A tyrosine in a loop, flanked by a lysine and two aspartates, marks our site on UPF0102 protein E7359_03390 from Eubacteriales. The binder is a nanobody, and we follow a ranked series of its variants, each built from the best so far, the incumbent. All structures and binding outcomes here are computed, with nothing measured at the bench.

The target: MNNHVVGILGEKLAVKYLKKNGYKILENNYKNKIGEIDIICLDKISKETVFIEVKSRETLAYGLPSEAVDFKKQKKIRDVASLYLLINKKYDDKVRFDVLEIVDKKIYNHIKYAF

The starting nanobody: EVQLVESGGGVVQPGGSLRLSCAASGFYSYIYSMYWYRQAAGIERELIASIKMSGRISYVDSVKGRFTISRDNSENTMYLQMNSLRAEDTGLYYCAKPEGFIYGRQPPPPLDELVWGQGTLVTVSS

Predicted starting complex, target first:
């Protein structure tokens, strides 16, 4: 399975997981002039606007740790999120940045407040 | 690279006016809270004005009614218009942005969690 098809499946799995777990999808593959965010959603329980980075892998090799989102990408995601909040007049929203890890086409981990 | 460059300082008589500029590069200043601080000789930097992403503005009491913060997003520049200047306004003026993500009504972060410009000197003397 090529990387493009794996990415599409990973994002679809992430959306399905989020809907099942009490999130309302606000944006999928959000883009603005600064960059992109994979998923923007509302956590219906906490009332937080959640910016999600989806990380897909085919395997979890023995001994490999979960990789953090590097600092440069974290900064980019924060700036994209800030512009989203500005455009949508959500200045006073509580916000959260999560990582959703998918391994072998399954949800492996949902890291809340990942950065 | 993130940079903040202040300009517009100078020598002025009491009652005079100055307009400070804070030119930002390496980031979009309008998606951040931005701050003006000043430092008189022998004391710590003090917050004097802030402008949030929402456009919400606040001032410390000592400058309310005399100073006006504003922002030109197309020039990526923040301004501080200072009117009715007093001798006690003498000091080094800095603009600052947070290192981290600040949203909503969160207060300014501690001084060591801000990114600073080099400062511009304002001298008010009779």
């Amino acid at each position: 399975m090529n990387n493009h098809v794996v990415g599409i499946l990973g994002e679809k799995l992430a959306v399905k997981y989020l809907k099942k777990n009490g999130y309302k999808i606000l944006e999928n593959n959000y883009k603005n002039k600064i960059g992109e965010i994979d998923i923007i959603c509302l956590d219906k329980i906490s009332k937080e606007t959640v910016f999600i980075e989806v990380k897909s892998r085919e395997t979890l090799a023995y001994g490999l740790p979960s990789e953090a989102v590097d600092f440069k990408k974290q900064k980019k995601i924060r700036d994209v999120a800030s512009l989203y909040l500005l455009i949508n007049k959500k200045y006073d929203d509580k916000v959260r940045f999560d990582v959703l890890e998918i391994v072998d086409k399954k949800i492996y981990n949902h890291i809340k407040y990942a950065f | 690279e993130v940079q903040l460059v202040e300009s517009g300082g100078g020598v002025v008589q009491p009652g005079g006016s100055l307009r400070l500029s804070c030119a930002a590069s390496g980031f979009y200043s309008y998606i951040y809270s931005m701050y003006w601080y000043r430092q008189a000789a022998g004391i710590e930097r003090e917050l004097i004005a802030s402008i949030k992403m929402s456009g919400r503005i606040s001032y410390v009491d000592s400058v309310k009614g005399r100073f006006t913060i504003s922002r030109d997003n197309s020039e990526n520049t923040m301004y501080l218009q200072m009117n009715s200047l007093r001798a006690e306004d003498t000091g080094l003026y800095y603009c600052a942005k947070p290192e981290g993500f600040i949203y909503g009504r969160q207060p300014p972060p501690p001084l060591d969690e801000l990114v600073w410009g080099q400062g511009t000197l304002v001298t008010v003397s009779s």

Numbering runs sequentially along each chain, without an antibody scheme. Initially, the binder's CDR1 meets the target's loop residues Lys33 and Ile34 and a helix bearing Asp79, Ser82, Leu83 and Leu86. CDR2 and CDR3 reach from that helix to the target's Tyr91 loop, and CDR3 continues to strand residues Val95 and Phe97.

Does I102V+Y103G, in CDR3, help or harm binding? It is predicted to help, and becomes the incumbent. Binder Tyr103 gives up its packing against target Asp93, Lys94 and Val95, while Gly103 and Val102 only graze Tyr91; Ile102 had no steady partner. Elsewhere, binder Val2 and Gly26 reach target Lys75, binder Tyr32 shifts its packing from Asp79 to Ser82, and binder Arg56 loses its salt bridge to Asp92. Shedding bulk may let the nanobody settle differently, though neither swap is tested alone.

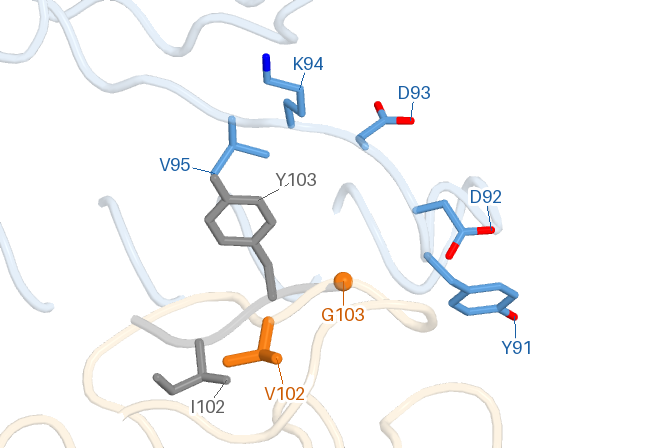
I102V+Y103G beside target Tyr91 through Val95, with old side chains gray, new ones orange and target residues blue. The close-ups each come from a single predicted structure, whose polar contacts are dashed; a bond that most other predictions lack is treated as absent in the text.

How does I31L, in CDR1, fare? Predicted binding is impaired. Leucine keeps isoleucine's packing against target Asp79, Ser82 and Leu83, and adds a backbone hydrogen bond to Ser82. The binder's Arg56 salt bridge returns, but its Val2, Tyr32 and Phe101 lose packing against Lys75, Ser82 and Tyr91, respectively. Moving a side-chain branch may disturb the wider fit.

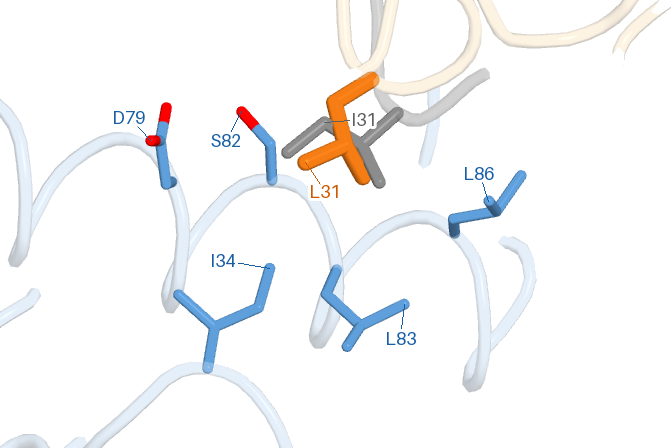
I31L among target Ile34, Asp79, Ser82, Leu83 and Leu86.

What should we expect from Y28W+F101Y+V102G? Binding is likely impaired relative to the incumbent. Binder Trp28 still rests against target Ile34, and Gly102 trades valine's light touch on Tyr91 for a backbone hydrogen bond to Ser82. The ring at binder position 101 keeps Leu85 and Val95 but exchanges Tyr91 for Phe97. Its new hydroxyl may suit this greasy patch poorly, although the round cannot separate the swaps.

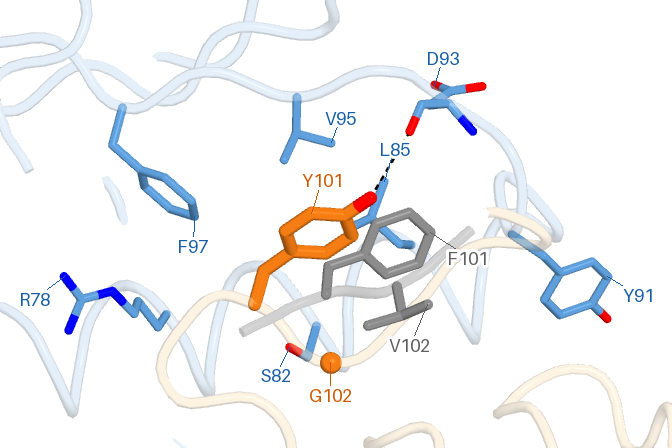
F101Y+V102G with target Ser82, Leu85, Tyr91, Val95 and Phe97.

Is Y30H an improvement? No, it is a predicted regression. In CDR1, Tyr30 hydrogen-bonds to target Lys33 and lies against Leu86. Histidine loses the bond and scarcely reaches the leucine, which suggests that its smaller ring cannot span both partners.

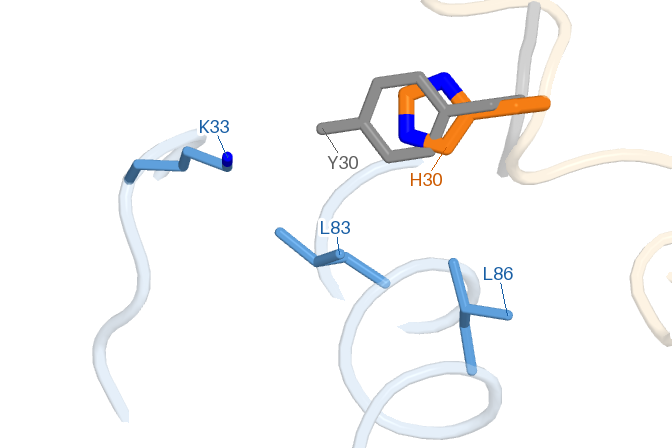
Y30H near target Lys33, Leu83 and Leu86.

Does F27V+Y28R+Y32F weaken the interaction? Yes, severely, in the prediction. These CDR1 swaps alter Phe27, which skims target Lys75 and Asp79; Tyr28, which covers Ile34; and Tyr32, which hydrogen-bonds to Asp79. Phenylalanine lacks the hydroxyl for that bond, but the variant cannot be placed reliably, so the cause remains open.

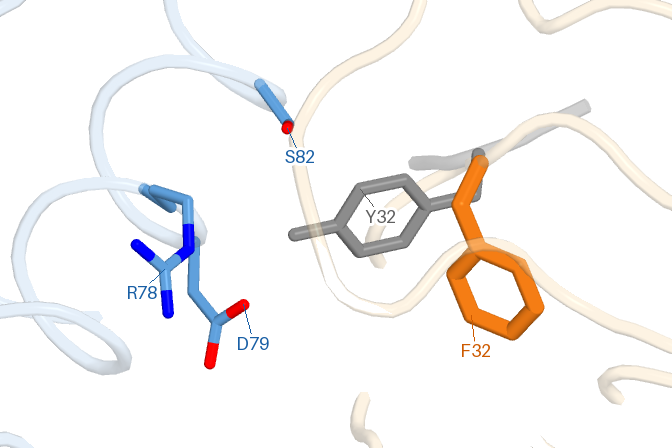
Y32F beside target Arg78, Asp79 and Ser82.

Does I31N+S54A outperform the incumbent? No, its computed binding is far worse, with no trustworthy bound arrangement. In the incumbent, Ile31 nestles against the target helix and CDR2's Ser54 meets target Tyr91. A polar amide beside the helix's Leu83 is plausibly costly, though trimming the serine may also matter.

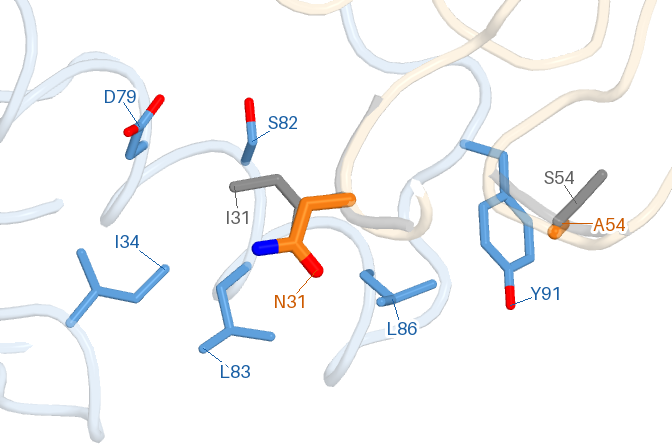
I31N+S54A laid onto the earlier design's pose, with target Asp79, Ser82, Leu83 and Tyr91.

Is G26W+I31V+M53I a help or a harm? A large predicted harm, and the new contacts are uncertain. Binder Gly26 offers a backbone hydrogen bond to target Lys75, which bulky tryptophan could disrupt. Valine shortens the binder's reach from position 31 to the helix, while isoleucine adds a branch where Met53 lies across target Leu86 and Tyr91. Any of these could contribute.

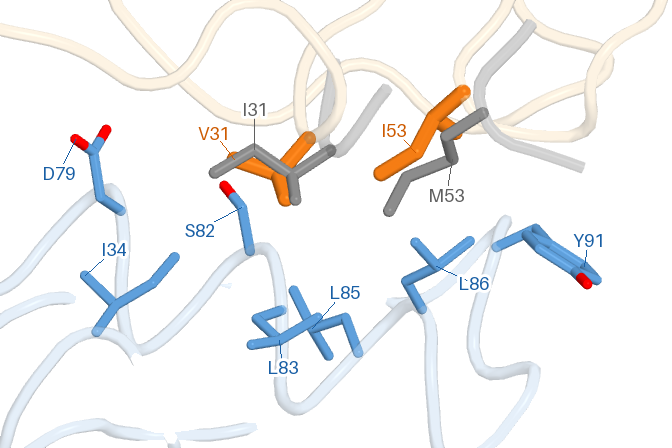
I31V+M53I with target Asp79, Ser82, Leu83, Leu86 and Tyr91.

What does G103F do to binding? It impairs it, as modelled. Where glycine merely brushes target Tyr91, phenylalanine leans on Lys94. Binder Arg56 regains its salt bridge, but Tyr32 loses its packing against target Ser82, as does Phe101 against Tyr91. This partly reverses the first round, suggesting that an aromatic ring here favors a poorer seating.

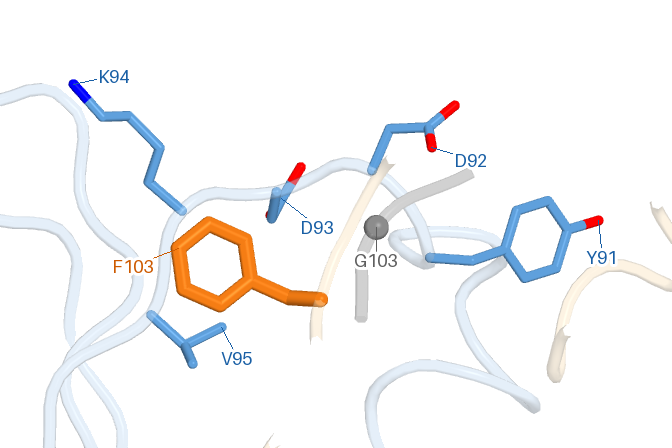
G103F alongside target Tyr91 through Val95.

Where should Y30E+Y32Q+F101W land relative to the incumbent? Far below it in expected binding, with no dependable pose. The binder loses the tyrosines that hydrogen-bond to target Lys33 and Asp79, and enlarges the ring seated among target Leu85, Tyr91 and Val95. Lost aromatic surface and crowding are both possible explanations.

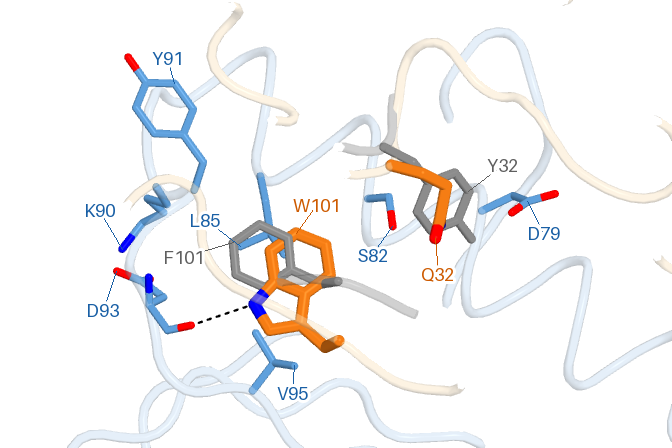
Y32Q+F101W with target Asp79, Ser82, Leu85, Tyr91 and Val95.

Does M53I+G103F+G104N improve matters? No, predicted binding regresses. Binder Ile53 keeps target Leu86 but drops Tyr91, and Phe103 finds Val95. Binder Asn104 lies against Tyr91 and hydrogen-bonds to Asp92, yet lacks glycine's backbone-to-backbone bond with Tyr91. The hold on target Lys75 also disappears, so the gains apparently fail to cover the losses.

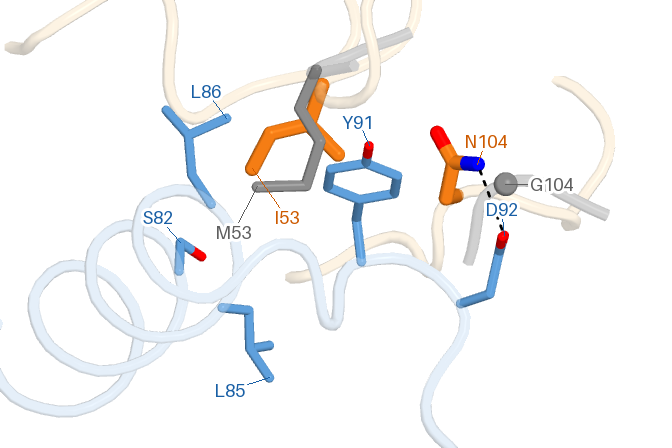
M53I+G104N near target Ser82, Leu86, Tyr91 and Asp92.

Does M53Y loosen the interaction? Yes, it is predicted to weaken greatly. This CDR2 tyrosine retains methionine's contacts with target Leu86 and Tyr91 and adds hydrogen bonds to the backbone of Lys90 and Tyr91. Binder Tyr32 and Phe101 lose some packing, but they do so in milder setbacks too. The contacts do not explain so large a fall.

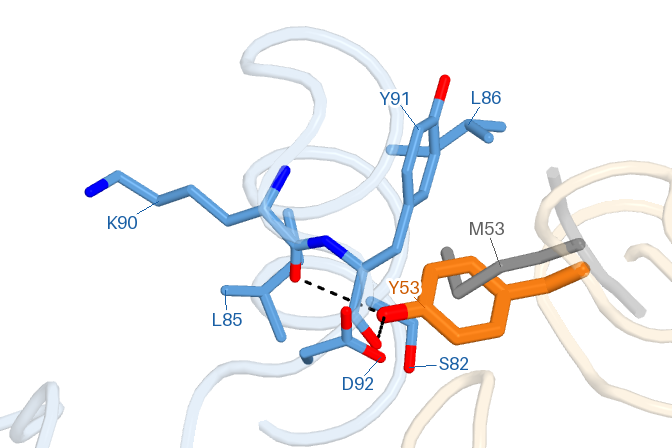
M53Y among target Leu86, Lys90, Tyr91 and Asp92.

Can we say that M53K beats the incumbent? No, its modelled binding falls far short, and no convincing complex emerges. Lysine is long and flexible like methionine, but it would bring a charge against target Leu86 and Tyr91, where shedding water is probably expensive.

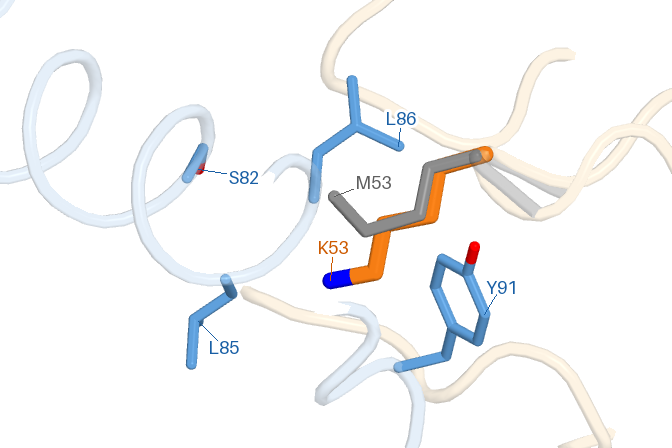
M53K beside target Ser82, Leu85, Leu86 and Tyr91.

Does G104D help or hurt? It helps predicted binding, and this variant takes over as incumbent. The CDR3 aspartate preserves glycine's backbone-to-backbone hydrogen bond with target Tyr91 and adds packing against that residue. The backbone bond to target Asp92 drops away, while binder Ile31 gains one to Ser82. The benefit may come from covering more of the tyrosine while keeping the backbones paired.

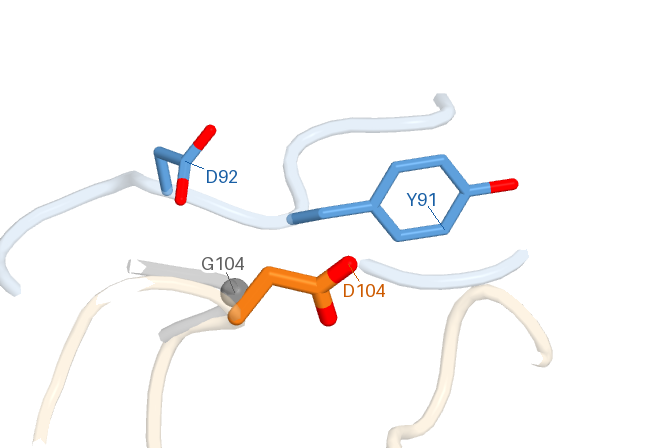
G104D next to target Tyr91 and Asp92.

How would you characterise Y30F+Y32N+S54V? Its computed binding is badly impaired, and its placement is unresolved. Binder Phe30 lacks the hydroxyl for target Lys33, Asn32 may be too short for Asp79, and Val54 puts a branched group where serine meets Tyr91. We cannot divide the blame among them.

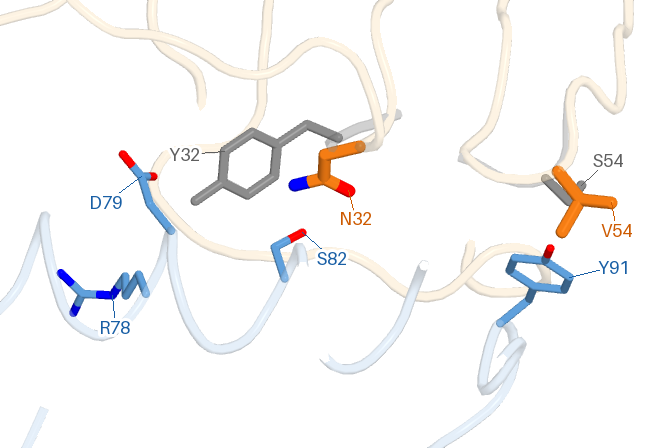
Y32N+S54V laid onto the earlier design's pose, with target Arg78, Asp79, Ser82 and Tyr91.

What is the outlook for Y32D+G103M? Binding is likely much poorer than the incumbent's, with no reliable structure to inspect. Binder Tyr32 bonds to target Asp79 and rests on Ser82, so an aspartate there could face repulsion. Met103 meanwhile adds bulk where glycine only skirts target Tyr91 and Asp92.

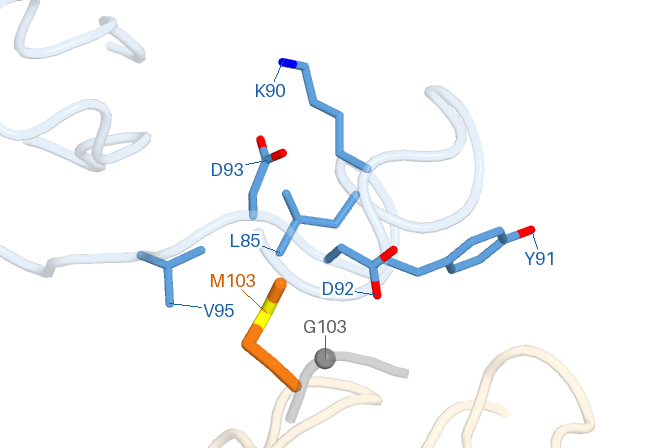
G103M with target Tyr91, Asp92, Asp93 and Val95.

Is G26E+Y32S a step forward? No, it is a large predicted step back. Binder Glu26 might in principle pair with target Lys75, glycine's backbone partner, but no credible pose supports that. Ser32 keeps a hydroxyl, yet probably cannot carry it as far as target Asp79 without tyrosine's ring.

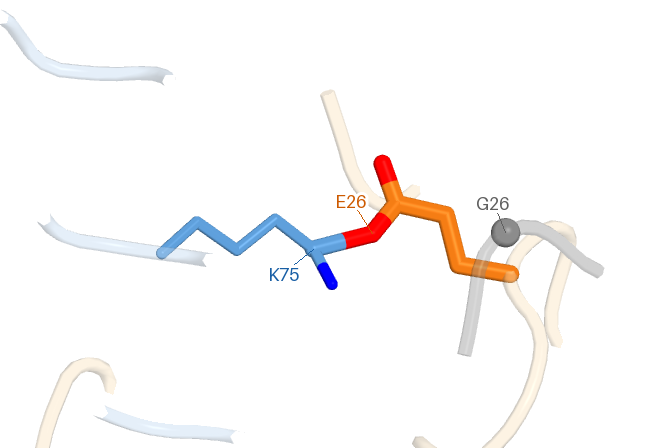
G26E near target Lys75.

Does Y28P+G100I+G103P weaken the interaction? No, it is predicted to tighten, and all three swaps are kept. Binder Pro28 holds target Ile34 while releasing Lys33. In CDR3, glancing glycine contacts become real packing, Ile100 against target Arg78 and Pro103 against Asp92. Isoleucine may suit arginine's hydrocarbon stem, and the prolines may stiffen their loops, but no single swap can claim the gain.

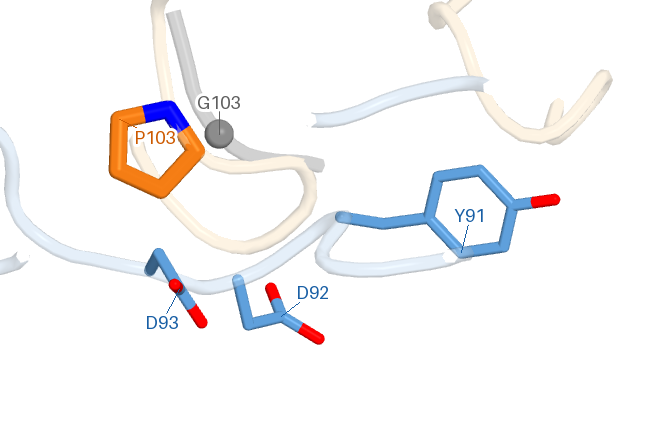
G103P beside target Tyr91, Asp92 and Asp93.

That variant is the best overall. It carries Y28P+G100I+I102V+Y103P+G104D relative to the start, ranks far above it in predicted binding, and has a confidently modelled interface.

Its sequence: EVQLVESGGGVVQPGGSLRLSCAASGFPSYIYSMYWYRQAAGIERELIASIKMSGRISYVDSVKGRFTISRDNSENTMYLQMNSLRAEDTGLYYCAKPEIFVPDRQPPPPLDELVWGQGTLVTVSS

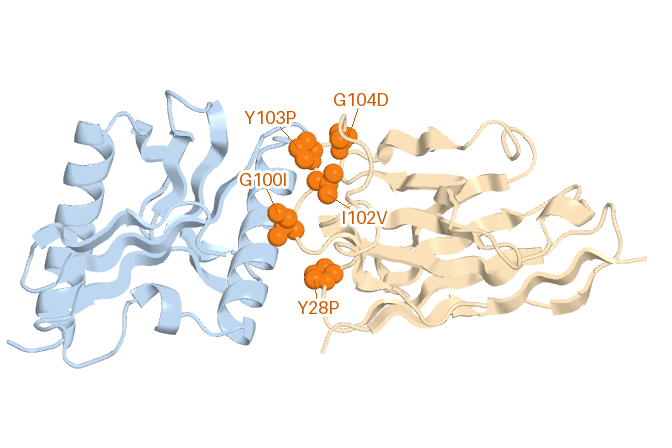
The whole final complex, with the target pale blue, the binder pale orange and side chains that differ from the start as orange spheres.

So what does this target want? Along its helix, the predictions favor a binder with Ile31 for close packing, Tyr30 spanning target Lys33 and Leu86, and Tyr32 bonding to Asp79, although Tyr32 is only ever replaced alongside other swaps. Around the target's Tyr91, they favor flexible, uncharged Met53, a Phe101 that also covers Leu85 and Val95, and Asp104 with its backbone bond intact. At the edges, the best design uses Val2 and Gly26 against target Lys75, Pro28 against Ile34, Ile100 against Arg78, and compact Pro103 and salt-bridging Arg105 against Asp92.

The predictions discourage histidine at binder position 30, leucine at 31, lysine or tyrosine at 53, and an aromatic ring at 103. They also caution against prizing an extra hydrogen bond or salt bridge when it comes with lost packing against the target's Ser82 and Tyr91.